Student: A lone tryptophan sits among the lysines, acidic side chains and hydrophobic residues of a site on Protein 5.3 from Escherichia phage T7. The target sequence is: MNERHLTGAASEMLVAYKFTKAGYTVYYPMLTQSKEDLVVCKDGKFSKVQVKTATTVQTNTGDAKQVRLGGCGRSEYKDGDFDILAVVVDEDVLIFTWDEVKGKTSMCVGKRNKGIKL

The binder is a nanobody that starts as: EVQLVESGGGLVQPGGSLTLSCAASGFTFSDYIMAWYRQAPGKKRELVAGILTNGDANYMDSVKGRFTISRDNAKNSVYLQMNSLRAEDTAVYYCAALGLLVGDSKTYWGQGTLVTVSS

Predicted structure:
């Protein structure tokens, strides 16, 4: 198990913890072919959650936190793949709706794209 | 039909205060995360404050300590108390409802209310 795999697993656990604390039931896909990493449920309503861990990148104005959402000029995701993007920044979980992220190949978070801290 | 109707915008001097209100209908209000966004001329719309279904609030850095978001589930309303207003707070403010709990990836938007902070 490499460092990247452990970081992803820790991020999923943190997201699950935060949603549980907020009153949601958390479900994991049994098989790994699903796009979403987990599903959250409250009052019989389900939302598909994609988890990303932000990485630090250097920009003209200093360090920024970024998530990659695609490559080669193409977004990795399409309608129906998830409802919520959950971005882990250090020990914080920032949530973004599909509308806020659709079509993007990357996103800087925390300053310009604040998200809602869970 | 989902409706979000903002009110309370207007012209105010620097250092002044305003309370924005948003009356919601057409959905189960207590199931939605509510938020205020703003858009200044020539700028991208940005999240100002959000309030979770349990009442936990979060704010963009530049408004922390000056703005307070609150919700009243009995009145299907969300509020933004804006104090110590600055010229850079001038924008159209939008109420938004986030359908995370109901499997709805769509964000619902109000029509906006203009806040102008000017001498």
């Amino acid at each position: 198990m490499n460092e990247r795999h452990l970081t992803g697993a820790a991020s999923e656990m943190l997201v699950a913890y935060k949603f549980t604390k907020a009153g949601y039931t958390v479900y994991y896909p049994m098989l790994t072919q699903s796009k979403e990493d987990l599903v959250v449920c409250k009052d019989g309503k389900f939302s598909k959650v994609q988890v990303k861990t932000a990485t630090t990148v250097q920009t003209n104005t200093g360090d920024a936190k970024q998530v990659r959402l695609g490559g080669c000029g193409r977004s990795e995701y399409k309608d129906g793949d998830f409802d919520i993007l959950a971005v882990v920044v250090d020990e914080d979980v920032l949530i973004f709706t599909w509308d806020e992220v659709k079509g993007k190949t990357s996103m800087c978070v925390g300053k310009r794209n604040k998200g809602i801290k869970l | 039909e989902v409706q979000l109707v903002e009110s309370g915008g207007g012209l105010v001097q620097p250092g002044g205060s305003l309370t924005l209100s948003c009356a919601a209908s057409g959905f189960t209000f207590s199931d939605y995360i509510m938020a205020w966004y703003r858009q200044a001329p020539g700028k991208k719309r940005e999240l100002v404050a959000g309030i979770l279904t349990n009442g936990d609030a979060n704010y963009m850095d530049s408004v922390k300590g000056r703005f307070t978001i609150s919700r009243d589930n009995a009145k299907n309303s969300v509020y933004l108390q804006m104090n110590s207003l600055r010229a850079e707070d001038t924008a159209v403010y939008y109420c938004a409802a986030l359908g995370l709990l109901v499997g709805d990836s769509k964000t619902y938007w109000g029509q906006g209310t203009l806040v102008t902070v000017s001498s």

Tutor: Every structure and outcome here is computed, and none is measured. Residues are numbered sequentially along each chain, not by an antibody scheme.

Student: How would you categorise V102L in the binder's CDR3: affinity-enhancing, affinity-reducing or affinity-neutral?

Tutor: Affinity-reducing, by prediction, so the starting design stays. Leucine is one carbon larger than valine, but neither design can be placed reliably on the target, so contacts offer no explanation.

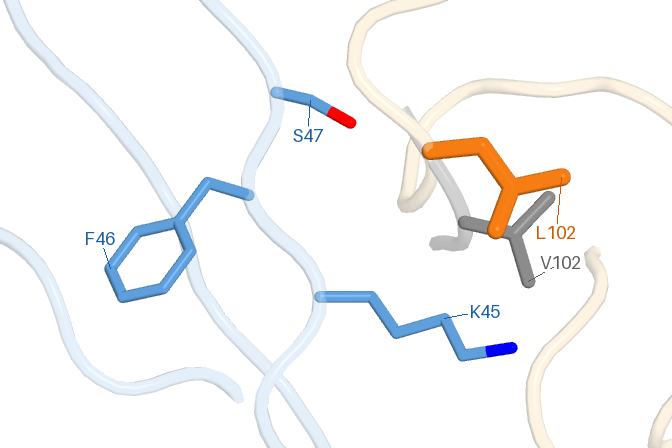
V102L near target Lys45, Phe46 and Ser47, with the old side chain gray, the new one orange and target residues blue. In every panel, a dashed line is a polar contact in that particular model; the text goes by what most predictions agree on, which may be fewer bonds.

Student: Compared with the starting design, does L101W, next door, improve binding?

Tutor: Yes, predicted binding improves greatly, making this the best design so far. With Leu101 the binder has no dependable placement; with Trp101 it gains one, with the new ring against target Lys45. A broad aromatic face suits lysine's long hydrocarbon stem and charged tip, which may be what anchors CDR3.

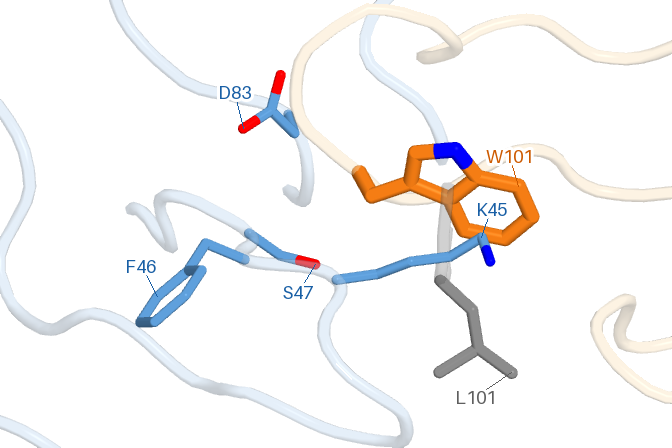
L101W with target Lys45, Phe46, Ser47 and Asp83, the old binder overlaid on the new pose.

Student: Would W101L+V102T+K106R bind less well than the best design so far?

Tutor: Yes, far less well in the prediction. Beforehand, binder Trp101 rests on target Lys45, Val102 makes a backbone-to-backbone hydrogen bond with target Phe46, and Lys106 lies against target Asp99. Afterwards, the pose is uncertain. Losing tryptophan is the likeliest cause, though three residues change together.

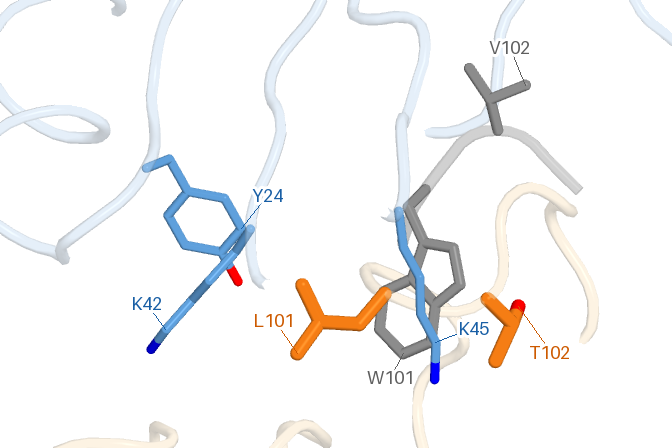
W101L+V102T with target Tyr24, Lys42 and Lys45, the old binder overlaid on the new pose.

Student: Does N58E in CDR2 enhance affinity, reduce it or leave it alone?

Tutor: It leaves predicted affinity about the same and is not kept. Binder Asn58 hydrogen-bonds to the backbone of target Lys117, whereas glutamate forms a salt bridge with that lysine. This may be an even trade, although binder Leu47 also loses target Gly115, and binder Ser105 its bond to target Asp83.

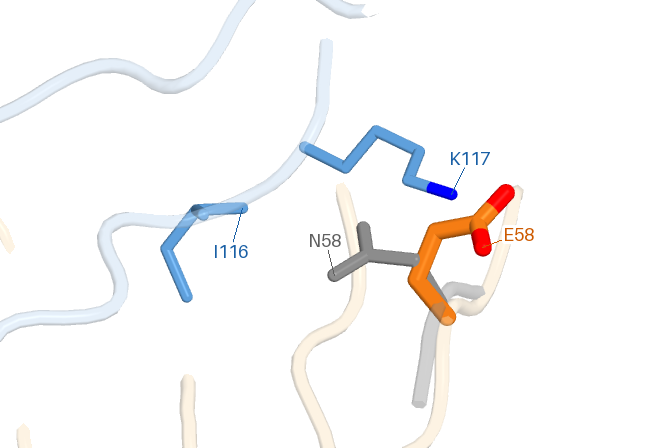
N58E beside target Ile116 and Lys117.

Student: Does T53Q+V102R improve on the best design so far?

Tutor: No, modelled binding is on a par, so neither substitution carries forward. Binder position 53 switches its hydrogen bond from target Lys42 to Tyr24. Binder Arg102 keeps the backbone pairing with target Phe46, bonds to the Gly80 backbone and forms a salt bridge with Asp83. It also approaches target Lys48, whose like charge may offset those gains.

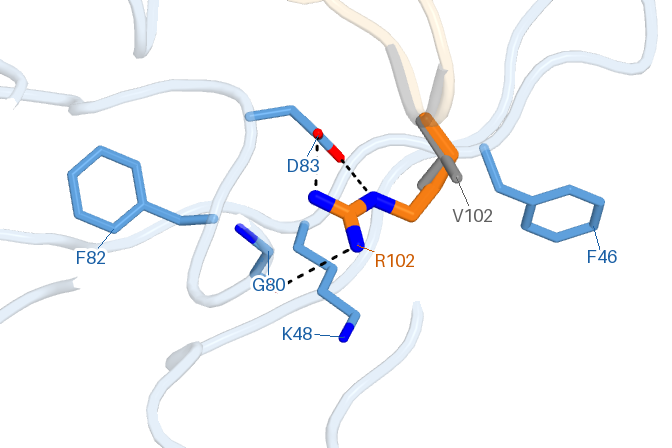
V102R among target Phe46, Lys48, Gly80, Phe82 and Asp83.

Student: Would N58D+L100F+V102P bind less well?

Tutor: No, it is predicted to bind slightly better, and all three substitutions join Trp101 in the best design so far. Binder Leu100 touches target Ile84 and Thr97; phenylalanine also reaches Ile95 and Phe96, a largely hydrophobic surface suited to a ring. Binder Pro102, lacking a backbone NH, gives up the bond to target Phe46 and rests on Asp83. Binder Asp58 stays against target Lys117 without the former hydrogen bond. No single substitution can take the credit.

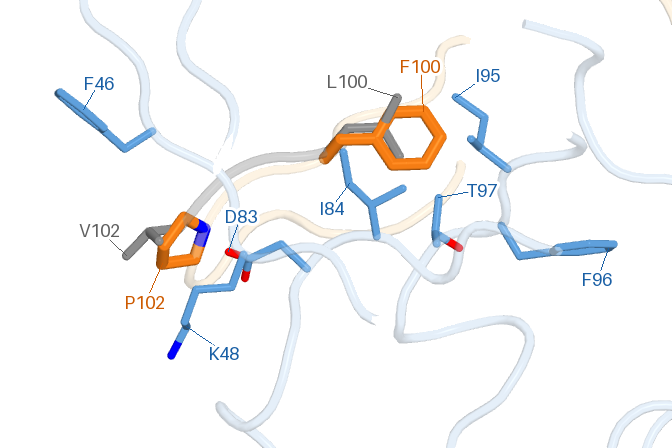
L100F+V102P with target Phe46, Lys48, Asp83, Ile84, Ile95, Phe96 and Thr97.

Student: Is T53S+W101A+P102R affinity-enhancing, affinity-reducing or neutral?

Tutor: Strongly affinity-reducing, as computed. Binder Ser53 only grazes target Lys42, where threonine makes a hydrogen bond. Binder Ala101 still meets target Lys45, but with just a methyl group. Binder Arg102 regains the backbone bond to target Phe46 and pairs with Asp83, again near Lys48. The missing ring plausibly outweighs these additions, though its effect is not isolated.

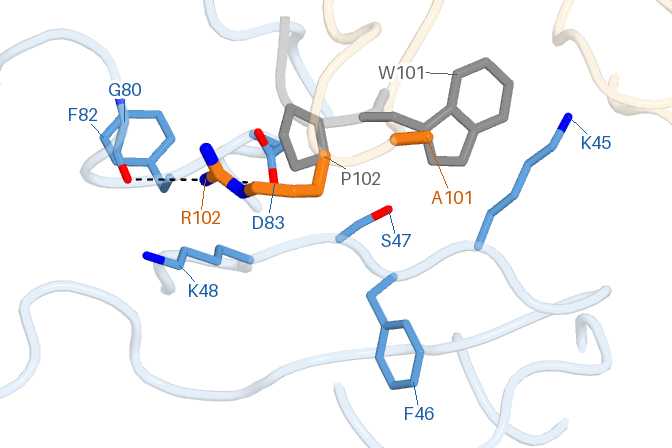
W101A+P102R with target Lys45, Phe46, Ser47, Lys48, Gly80, Phe82 and Asp83.

Student: Does N54Y in CDR2 give improved binding?

Tutor: No, predicted binding declines sharply. Binder Asn54 just brushes target Lys21 and Ala22, while tyrosine lies against Lys42 and hydrogen-bonds to Asp43. Elsewhere some contacts appear, but binder Leu52 leaves target Leu118, and binder Ser105 loses its bonds to the backbones of target Asp83 and Trp98. The bulky ring may shift the binder; its own contacts do not explain the decline.

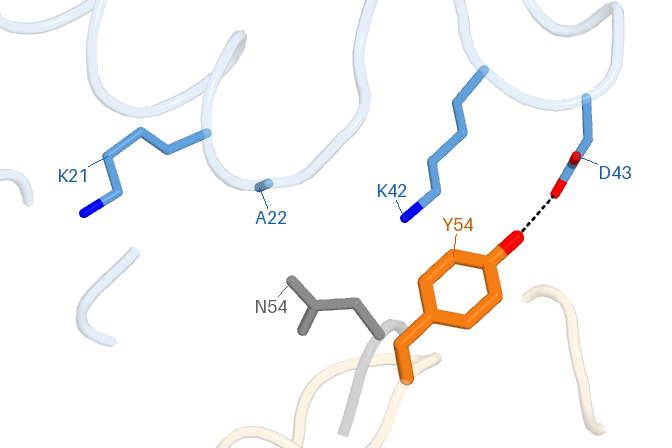
N54Y near target Lys21, Ala22, Lys42 and Asp43.

Student: Would the S105N variant, in CDR3, bind less well?

Tutor: No, it is expected to bind about as well, and serine stays. Asparagine exchanges serine's bonds to the target Asp83 and Trp98 backbones for one to Asp79. It still touches target Trp98 and pairs backbones with Asp99, so another small polar residue seems to fit.

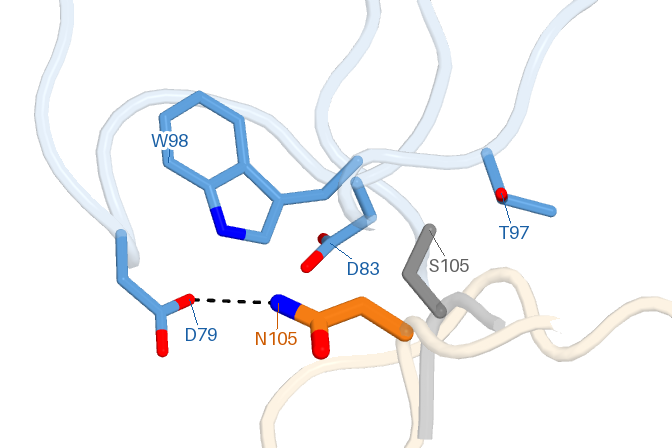
S105N with target Asp79, Asp83, Thr97 and Trp98.

Student: Where does W101L+P102V fall: enhancing, reducing or neutral?

Tutor: It greatly reduces predicted affinity. Binder Trp101 and Pro102 rest on target Lys45 and Asp83 respectively, and without them no reliable pose emerges. Since Val102 supports a pose alongside tryptophan in an earlier design, suspicion falls on Leu101.

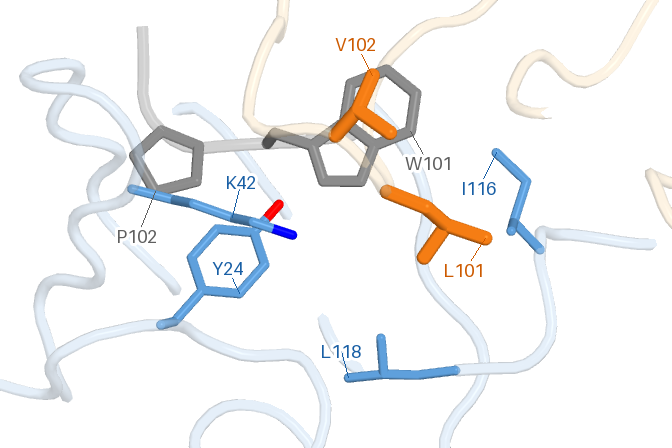
W101L+P102V with target Tyr24, Lys42, Ile116 and Leu118, the old binder overlaid on the new pose.

Student: Is binding improved by D31W+N54M+P102E?

Tutor: No, it is computed to be on a par, so the variant is set aside. In CDR1, Asp31 forms a salt bridge with target Lys45 but sits near negative Asp43; tryptophan lies against both, with neither the bridge nor the repulsion. Binder Met54 makes fuller contact with target Ala22 and reaches Lys42, while binder Glu102 restores the backbone bond to target Phe46. Individual gains and losses could be cancelling.

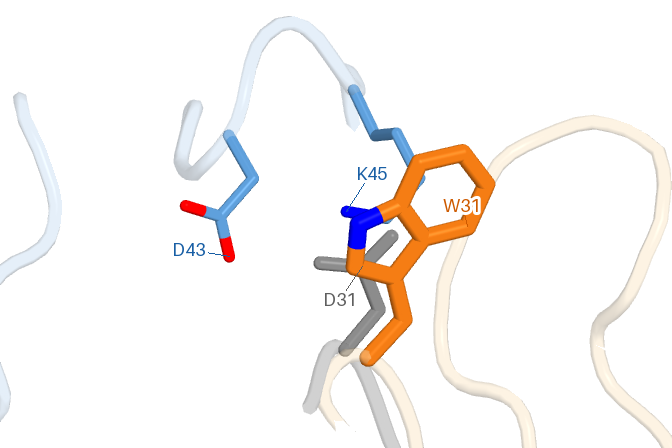
D31W beside target Asp43 and Lys45.

Student: Would D58E+P102R+S105L weaken binding?

Tutor: Yes, predicted binding is far weaker, with no trustworthy pose. The original residues touch target Lys117, Asp83 and Trp98. Binder Glu58 and Arg102 each appear in earlier neutral variants, which points tentatively to Leu105. Its nonpolar side chain cannot replace serine's hydrogen bonds to the target backbone.

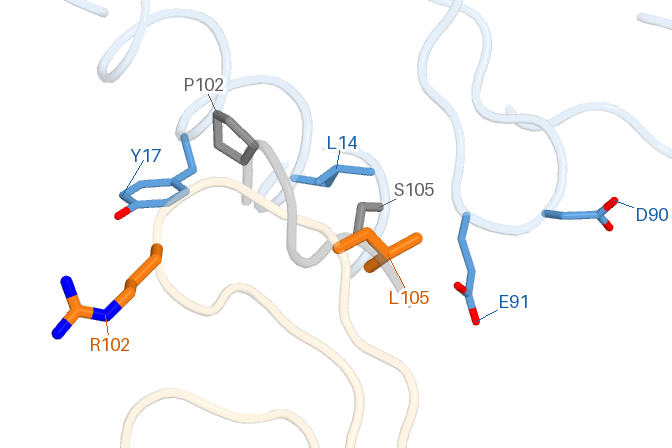
P102R+S105L with target Leu14, Tyr17, Asp90 and Glu91, the old binder overlaid on the new pose.

Student: How would you categorise F100V+W101K?

Tutor: As strongly affinity-reducing in the model. Binder Val100 keeps its backbone bond to target Ser47 and its contact with Ile84, but falls short of Ile95, Phe96 and Thr97. Binder Lys101 does not lie on target Lys45, perhaps because both are positive. Either loss could matter.

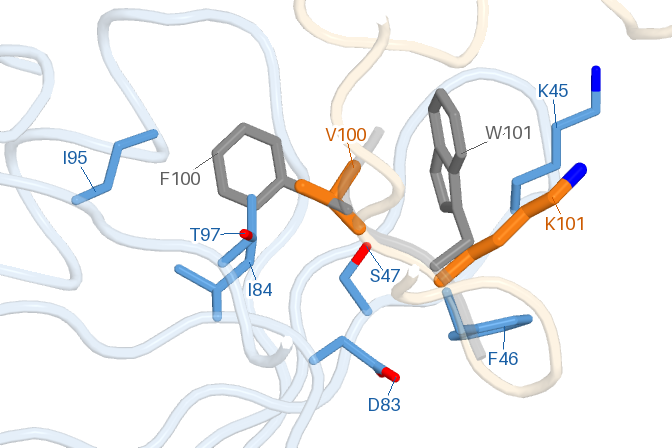
F100V+W101K with target Lys45, Phe46, Ser47, Asp83, Ile84, Ile95 and Thr97.

Student: Does D58S+F100L+W101S bind better than the best design so far?

Tutor: No, predicted binding falls steeply. Binder Ser58 still meets target Lys117, and binder Leu100 retains target Ile84 but not the rest of that patch. Binder Ser101 hardly reaches target Lys45, and binder Ser105 loses its bonds to target Asp83 and Trp98. This fits a need for the large ring at 101, without isolating it.

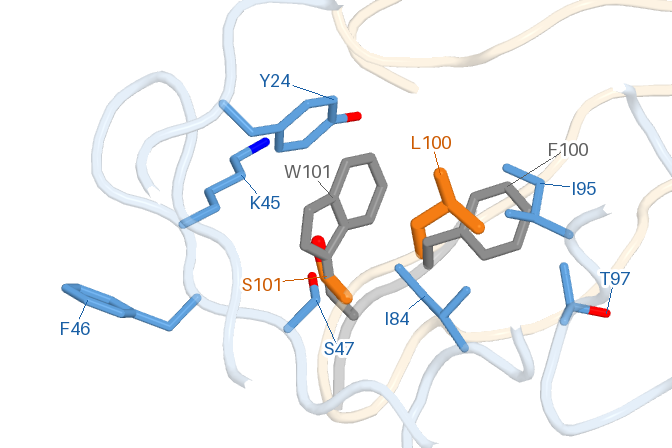
F100L+W101S with target Tyr24, Lys45, Phe46, Ser47, Ile84, Ile95 and Thr97.

Student: Would F100A alone bind less well?

Tutor: Yes, far less well, by prediction. The backbone bond to target Ser47 and the contact with Ile84 survive, but those with Ile95, Phe96 and Thr97 vanish. Binder Ile33 and Leu47 also leave target Ile116. A methyl group is probably too small to seat the loop on this hydrophobic surface.

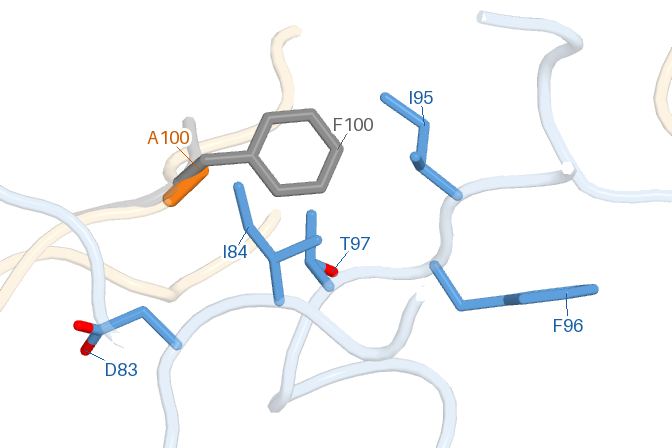
F100A with target Asp83, Ile84, Ile95, Phe96 and Thr97.

Student: Is D31W+F100L enhancing, reducing or neutral?

Tutor: Slightly affinity-enhancing in the prediction, and both substitutions are kept. Binder Trp31 covers target Asp43 and Lys45, replacing aspartate's mix of repulsion and attraction. Binder Leu100 keeps target Ser47 and Ile84 but lacks phenylalanine's wider reach. Alanine has those same partners, so leucine's extra bulk may be what distinguishes them. Neither substitution can be credited separately.

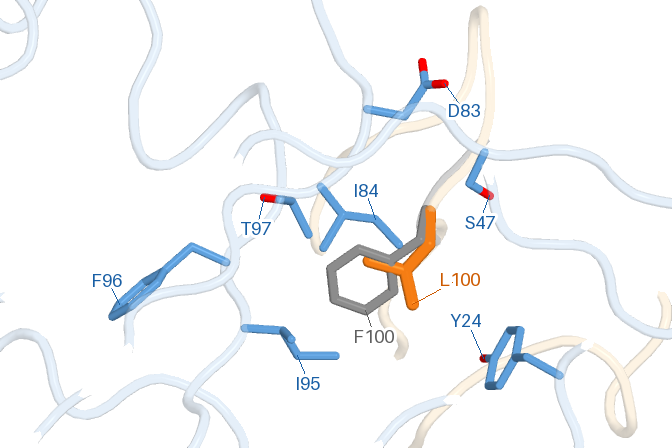
F100L with target Tyr24, Ser47, Asp83, Ile84, Ile95, Phe96 and Thr97.

Student: Which design is best overall?

Tutor: That last variant, which differs from the start by D31W+N58D+L101W+V102P. It has a confidently modelled interface and is predicted to bind far better than the starting design. Its sequence is: EVQLVESGGGLVQPGGSLTLSCAASGFTFSWYIMAWYRQAPGKKRELVAGILTNGDADYMDSVKGRFTISRDNAKNSVYLQMNSLRAEDTAVYYCAALGLWPGDSKTYWGQGTLVTVSS

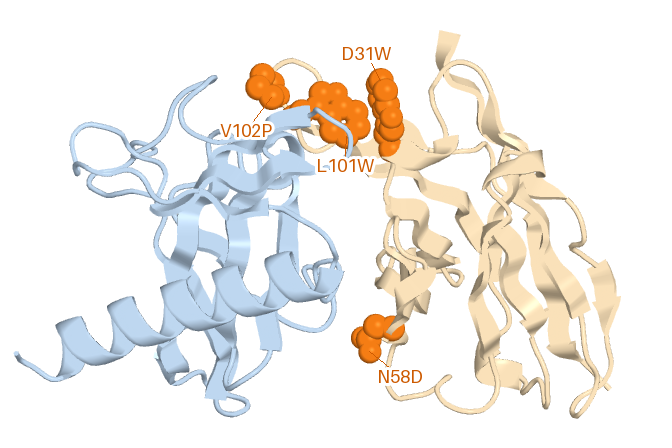
The whole final complex, with the target pale blue, the binder pale orange and the side chains changed from the start as orange spheres.

Student: What does this target want from a binder?

Tutor: Above all, the predictions favor tryptophan at binder position 101, against target Lys45. It brings the large gain by itself, and every variant replacing it fares far worse. They also favor a substantial hydrophobic residue at 100, leucine or phenylalanine, over target Ile84, with its backbone bonded to Ser47. Binder position 105 suits a small polar residue beside target Trp98 and Asp99.

Around that core, binder Ile33, Leu47 and Leu98 meet target Ile116, and binder Thr53 hydrogen-bonds to target Lys42. Binder Trp31, Asp58 and Pro102 belong to slightly favorable combinations, though their positions appear to accept alternatives.

The predictions argue against alanine at 100, tyrosine at 54 and, less certainly, leucine at 102 or 105. Variants adding salt bridges at 58 or 102 show no net gain, so preserving the aromatic and hydrophobic packing of CDR3 comes first.